Side-chain changes in a nanobody designed against TacpC

The target was the TacpC protein of Gammaproteobacteria, or possibly one domain of it. The site addressed by the nanobody was a mostly helical surface mixing charged, polar and small hydrophobic side chains. All structures and binding effects described here were computed with a model, and none was measured.

Target sequence: MNTVANIERSQVQRVVFDCIRQVIPTLQDHTFKQGESLAALGVNSMERVEVIVDILAALSLRMPMTETMPATNIDELIGLLHDRLNCS

Starting nanobody sequence: QVQLVESGGGVVQAGGSLRLSCAASGSGVIVVIMAWYRQAPGNVRRLVAAINVYIGAINYEDSVRGRFTISRDNAENTVSLQMNSLKPEDTAIYYCNVSFLGRGLSELLNSWGQGTQVTVSS

Predicted structure:
């Protein structure tokens, strides 16, 4: 068995961007800017839930989805997930 | 939704090497885990090696650790299994497995290859 020591923030970012593009195809070619939120990009609450569930599955991260609610933008979401991956 | 093309199986003498390859293709999916399983006659299919394509975590069955190496080609969605120091007990059908997320479904789905025979003779 191989243990992952630390996950890079860029690895988490790639998962997040891929999942957003998968769930919201109109964002497929979008270049994500610092500070952007899913809401400002037109992502509704049902789409956000789908994005979060997909991200957690891809990262094999067992956490309640409600713990992602404090993230107010995509960068904060990436940081929260990155912290959780390295602290569990 | 994901098509898998396996290659590389065959007959080899004990101590020899083989390399298995599996190419995954499909649109509208996010590939998360690529893996090899094997099934010897009369036994259940068991994990041999797996790799998470985003975080790079690799798992091996204990009996192959140090002899087998799983690797992935980032550009081609291809997973390979380099099998060195082969033993007769490695004889099995080897299956490629891909775990993926499909559009509109929020759980991992699995696709299996057709399997390729590996036979290790004394």
């Amino acid at each position: 068995m191989n243990t992952v020591a630390n996950i890079e923030r860029s690895q988490v970012q790639r998962v997040v961007f891929d999942c957003i593009r998968q769930v919201i195809p109109t964002l497929q070619d979008h270049t994500f800017k610092q500070g952007e939120s899913l809401a400002a990009l037109g992502v509704n609450s049902m789409e956000r839930v789908e994005v979060i569930v997909d991200i957690l599955a891809a990262l094999s991260l067992r956490m309640p989805m409600t713990e992602t609610m404090p993230a107010t933008n995509i960068d904060e979401l990436i940081g929260l997930l990155h912290d959780r991956l390295n602290c569990s | 939704q994901v098509q898998l093309v396996e290659s590389g199986g065959g007959v080899v003498q004990a101590g020899g090497s083989l390399r298995l390859s599996c190419a995954a293709s499909g649109s509208g999916v996010i590939v998360v885990i690529m893996a090899w399983y094997r099934q010897a006659p009369g036994n259940v299919r068991r994990l041999v090696a797996a790799i998470n394509v985003y975080i790079g975590a690799i798992n091996y069955e204990d009996s192959v650790r140090g002899r087998f190496t799983i690797s992935r080609d980032n550009a081609e969605n291809t997973v390979s299994l380099q099998m060195n120091s082969l033993k007769p007990e490695d004889t099995a059908i080897y299956y490629c497995n891909v775990s993926f997320l499909g559009r509109g479904l929020s759980e991992l789905l699995n696709s299996w290859g057709q399997g390729t025979q590996v036979t290790v003779s004394s």

Residues are numbered sequentially along each chain, without an antibody numbering scheme. In the starting model, CDR1 lay against target D18, C19, Q22 and A58. CDR2 reached from target V4 to D18 and also bonded to A58, while CDR3 met E50 and D54. Each variant was made from, and compared with, the best design so far, called the reference. All changes were in the binder.

The first variant combined Y54G in CDR2 with L101M in CDR3, and its predicted affinity fell sharply. Binder Y54 had packed against target R14, V15 and D18, with a hydrogen bond to D18 and another from its backbone to Q11. Binder L101 had rested on target D54. The variant could not be placed reliably. Removing the whole tyrosine side chain seemed the likelier cause, although the two changes were not separated.

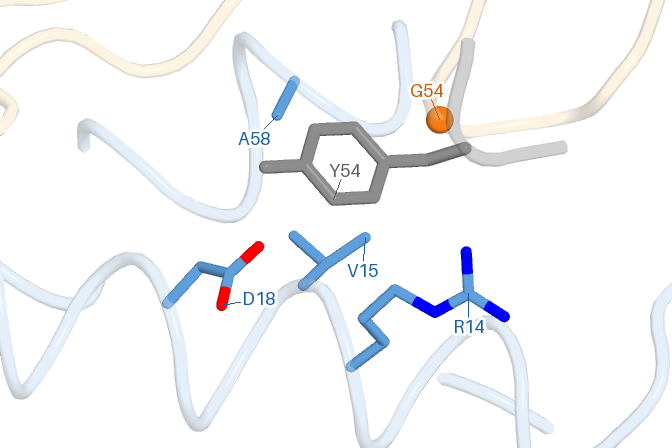
Y54G laid onto the earlier pose near target R14, V15, D18 and A58, with the old side chain gray, the new one orange and target residues blue. Throughout, dashed lines are the polar contacts of just the one model drawn; the text follows the consensus of the predictions, so the two can differ.

V32L, in CDR1, was predicted to destabilize the complex severely. The valine had packed on target A58, and with leucine no dependable binding mode emerged. Leucine is only one carbon larger but branches farther from the backbone, so the space beside A58 may have been too tight for it.

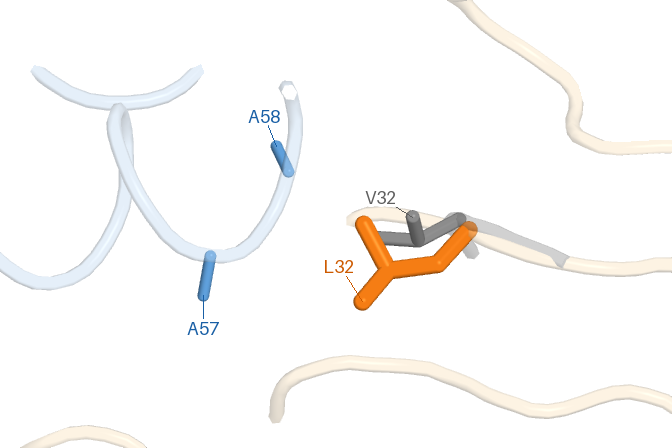
V32L beside target A57 and A58.

Pairing A57S in CDR2 with L108E in CDR3 was expected to reduce affinity greatly. Binder A57 had packed on target V4, while binder L108 only grazed the target's own A57. Both changes put polar groups in place of nonpolar ones, and the glutamate added negative charge to a loop facing acidic residues. With the resulting pose uncertain, neither could be singled out.

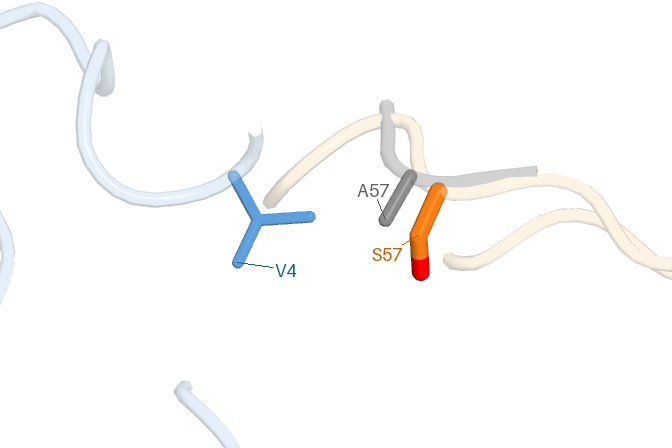
Binder change A57S near target V4.

With S106G in CDR3, predicted affinity increased. The serine had only brushed target V53 and D54, whereas the glycine formed a backbone hydrogen bond to D54, as did binder G104 and L105. Binder R103 also came to pack on target V23. The backbone bond from G104 to target E50 was lost, along with a contact between framework R65 and target M1. Glycine's flexibility probably let the loop settle around the aspartate, whose carboxylate is a good acceptor for backbone amides. This variant became the reference.

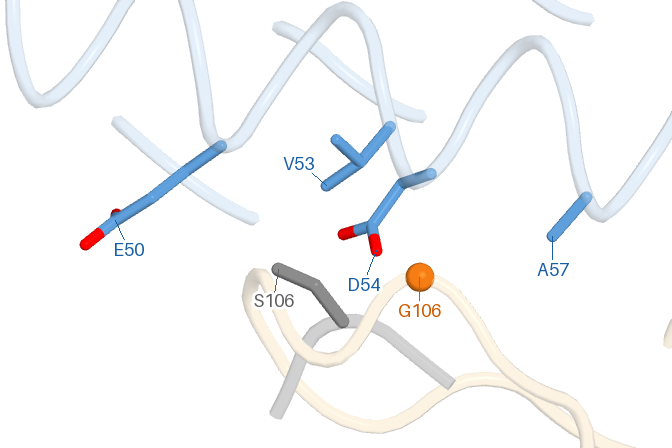
S106G with target E50, V53, D54 and A57.

Y54P together with L105N was predicted to be very harmful. The reference had used binder Y54 to cover target R14, V15 and D18, and the backbone of L105 to bond to target D54. The model found no convincing placement for the variant. Proline lacks the aromatic ring and hydroxyl and constrains the backbone, which could account for the result, but the asparagine's share was unknown.

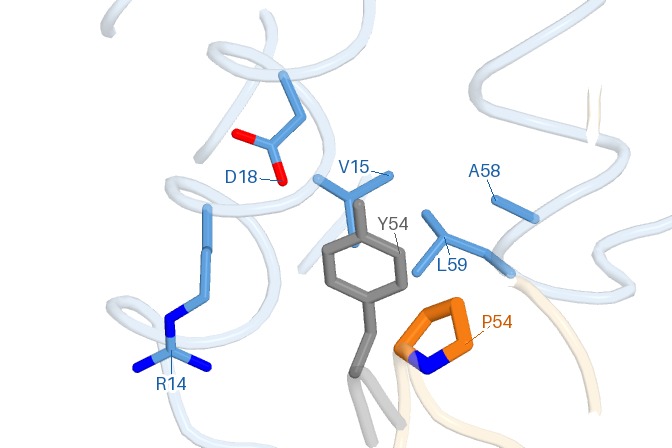
Y54P laid onto the earlier pose near target R14, V15, D18, A58 and L59.

Predicted affinity decreased when G56M in CDR2 was combined with G104I in CDR3. Binder position 56 stayed at the margin of target Q11, but I104 had no stable contact where glycine had bonded to target D54. Binder L105 gave up its own bond to D54 and packed on E50 instead, and R103 lost its packing and hydrogen bond with target V23. The losses clustered in CDR3, suggesting that isoleucine had shifted the loop, though it was not tested alone.

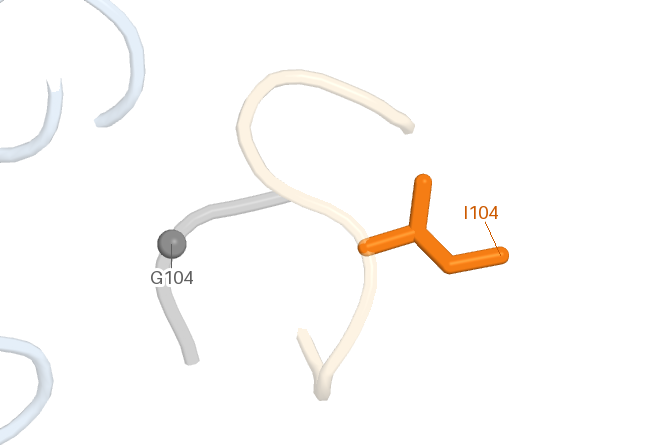
G104I, with the old binder laid onto the new pose and no target residue close enough to be drawn.

The CDR1 change V29I was predicted to be harmless, with no evident benefit. Valine had made only glancing contact with target Q22, and isoleucine made no lasting contact. The position apparently contributed little to the interface, and the reference was retained.

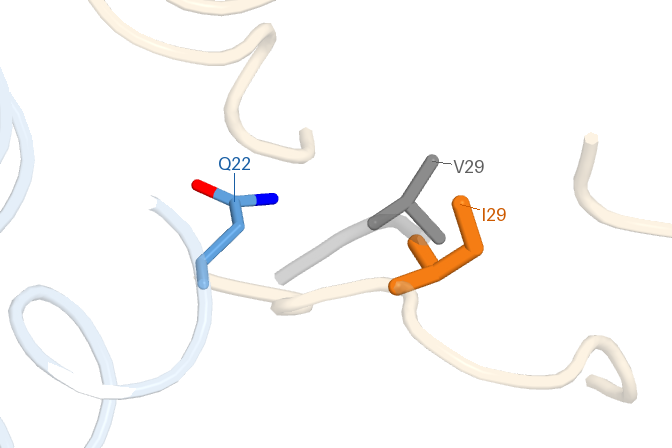
V29I near target Q22.

Y54V, made on its own, caused a steep fall in predicted affinity. The tyrosine's packing on target R14, V15 and D18 gave way to a complex with no well-defined arrangement. Valine is hydrophobic, but it is short and cannot hydrogen-bond to D18 through its side chain. This isolated change suggested that the site needed the tyrosine's broad ring, its hydroxyl, or both.

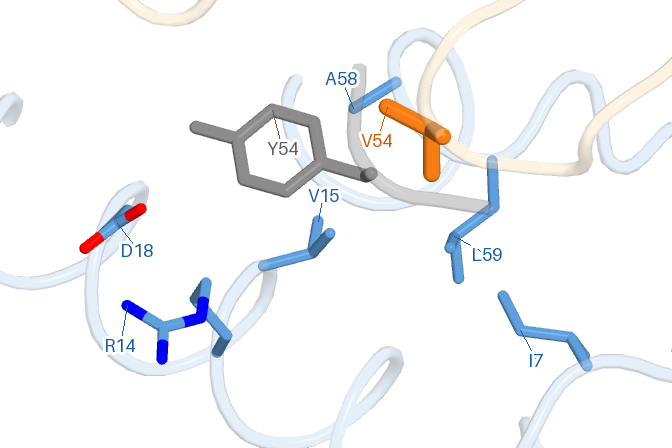
Y54V among target I7, R14, V15, D18, A58 and L59.

The variant carrying N52F in CDR2 and R103W in CDR3 was predicted to destabilize the complex strongly. Binder N52 had hydrogen-bonded to the backbone of target A58. Binder R103 had packed on target V23, bonded to its backbone and formed a salt bridge with E50. No reliable pose remained. Bulky aromatics are poor substitutes for a small amide and a flexible cation, so either change could have been responsible.

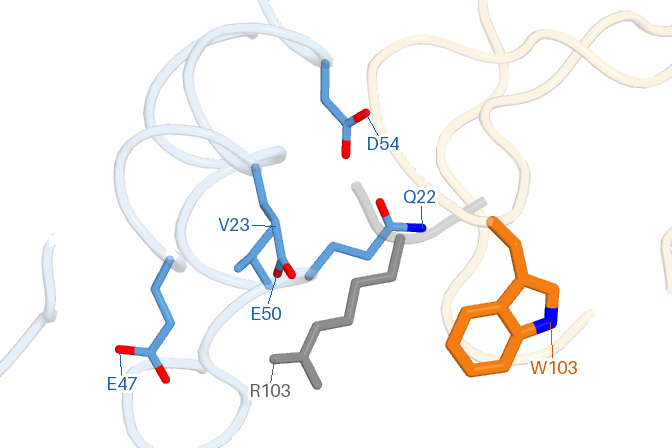
R103W laid onto the earlier pose near target Q22, V23, E47, E50 and D54.

G102Y, in CDR3, was expected to reduce affinity. Like the glycine, the tyrosine only skimmed target Q22 and D54. Binder L101 gained packing on target A58, but N52 lost its hydrogen bond to that residue's backbone. The ring thus found no substantial contact of its own and may have disturbed the neighbouring loops.

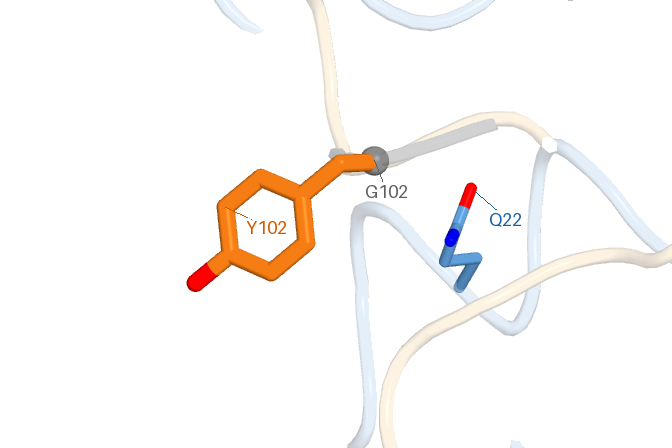
G102Y near target Q22.

Predicted affinity was essentially unchanged by G28S in CDR1. The glycine's backbone hydrogen bond to target Q22 dwindled to a light touch, and binder I30 no longer packed on target C19. These contacts seemed dispensable in this setting, but serine offered no advantage and was not kept.

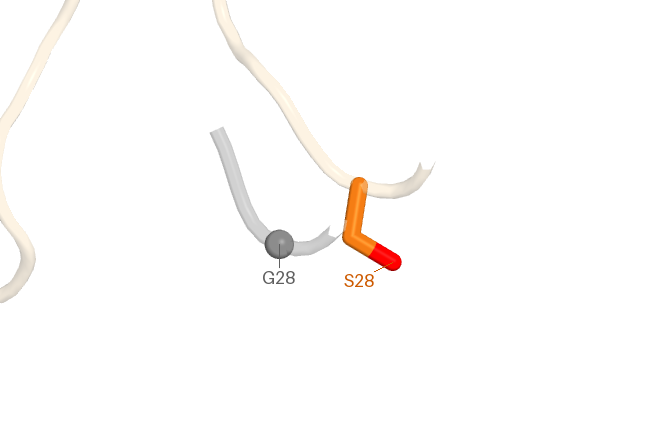
G28S, with no target residue close enough to be drawn.

I30L in CDR1 and A57R in CDR2 were together predicted to be helpful. Leucine packed on target D18, C19 and Q22, just as isoleucine had. Binder A57, by then only brushing target M1 and N2, became an arginine that lightly touched I7 and L85. A better fit of the leucine or the arginine's charge may have mattered, but the contacts did not explain the gain. Both changes passed into the new reference.

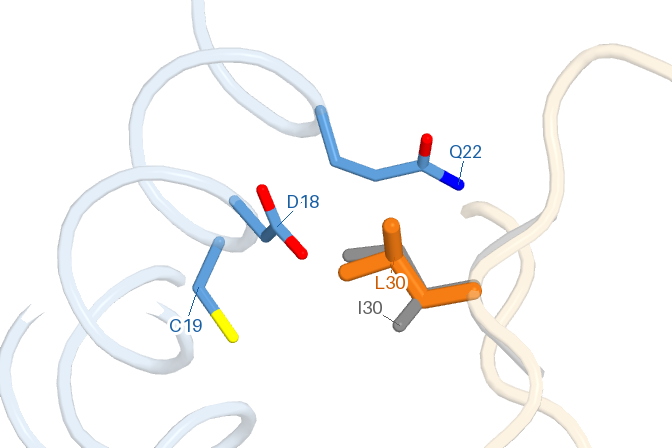
I30L against target D18, C19 and Q22.

For V29H with Y54L, predicted affinity dropped steeply. Binder V29 had been peripheral, near target Q22, whereas Y54 had held its contacts with Q11, R14, V15 and D18. The variant's position on the target was unresolved. The histidine could not be excluded as a cause, but the result agreed with the earlier suggestion that an aliphatic side chain could not stand in for the tyrosine.

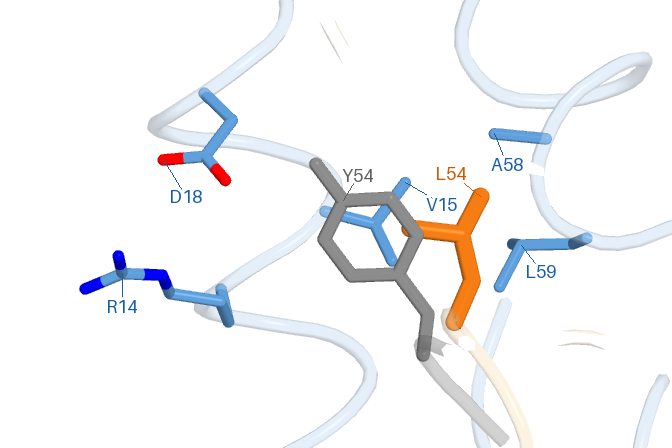
Y54L laid onto the earlier pose near target R14, V15, D18, A58 and L59.

The adjacent CDR3 changes G104V and L105N were expected to enhance affinity. In this reference, binder G104 only grazed target D54, and valine did the same. Binder L105 had packed on target E50, while asparagine packed on both E50 and D54 and hydrogen-bonded to D54. Binder L101 lost a backbone bond to target Q22. An amide plausibly suited this acidic patch better than leucine, which would point to proline as the problem in the earlier Y54P and L105N variant. Neither change was isolated, however, and both were carried forward in the reference.

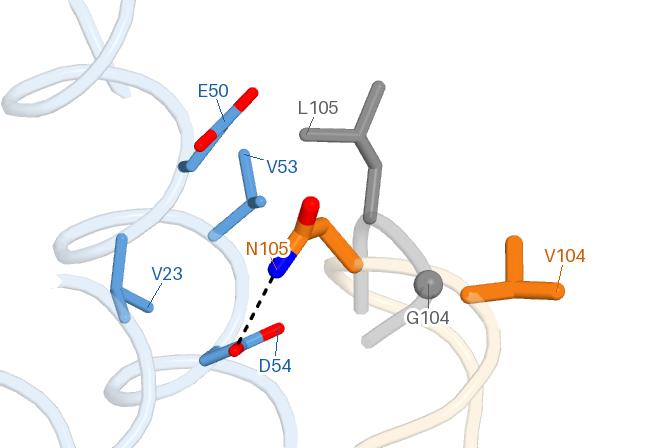
L105N and G104V with target V23, E50, V53 and D54.

V31I in CDR1 with N110D in CDR3 was predicted to be very harmful. Neither position held a steady target contact before or after, yet binder N105 switched its hydrogen bond from target D54 to E50. Altered packing within the nanobody, or added negative charge near an acidic surface, might have been responsible. The contacts alone did not account for so large a decline.

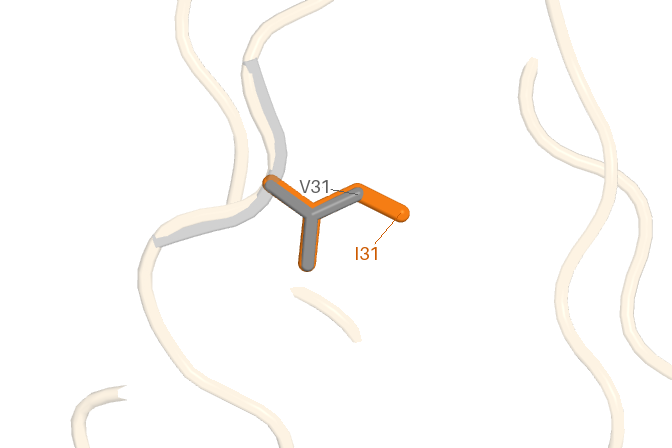
V31I, with no target residue close enough to be drawn.

R103V, in CDR3, brought a large decrease in predicted affinity. The arginine had no persistent target contact in this reference, yet without it the nanobody could not be positioned with confidence. It may have shaped the loop or supplied longer-range attraction to target E50 and D54. Either role would also fit the earlier variant containing R103W.

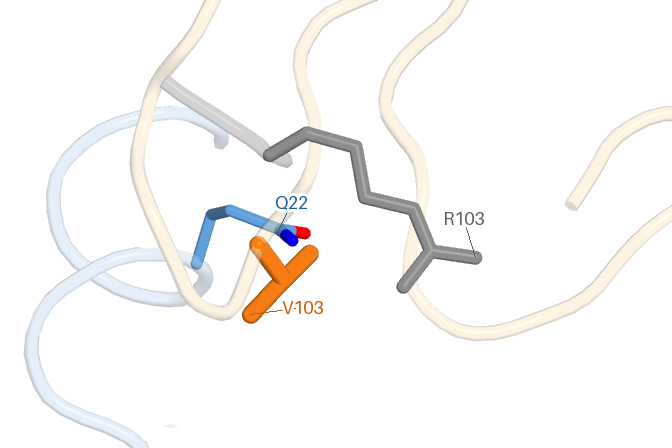
R103V laid onto the earlier pose near target Q22.

The best design overall carried I30L, A57R, G104V, L105N and S106G. Its predicted affinity was far above that of the starting nanobody, although the modelled interface was only moderately confident.

Final nanobody sequence: QVQLVESGGGVVQAGGSLRLSCAASGSGVLVVIMAWYRQAPGNVRRLVAAINVYIGRINYEDSVRGRFTISRDNAENTVSLQMNSLKPEDTAIYYCNVSFLGRVNGELLNSWGQGTQVTVSS

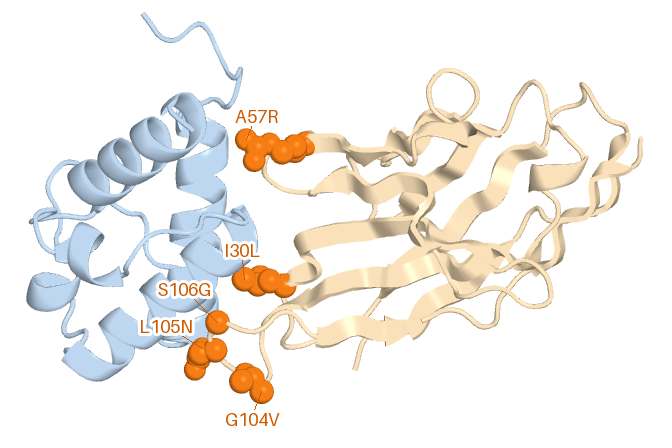
The whole final complex, with the target pale blue, the binder pale orange and the side chains that differ from the start as orange spheres.

Against this target, the predictions favored a tyrosine at binder position 54, spread over target R14, V15 and D18 and hydrogen-bonded to D18 and Q11. Beside target A58 they favored a compact valine at binder position 32 and an asparagine at 52 able to bond to the backbone. An aliphatic residue at binder position 30 covered target D18, C19 and Q22, with I55 on target I7 and L101 on target D54 and A58 completing the packing. At the acidic E50 and D54 patch, the favored CDR3 offered hydrogen-bond donors, from N105 and the backbone of G106, and kept its arginine at 103. Binder positions 28 and 29 tolerated the modest changes tried alone. The predictions argued against replacing Y54, enlarging V32 or G102, and removing R103. Added acidic residues in CDR3 were also suspect, though they were tried only alongside other changes.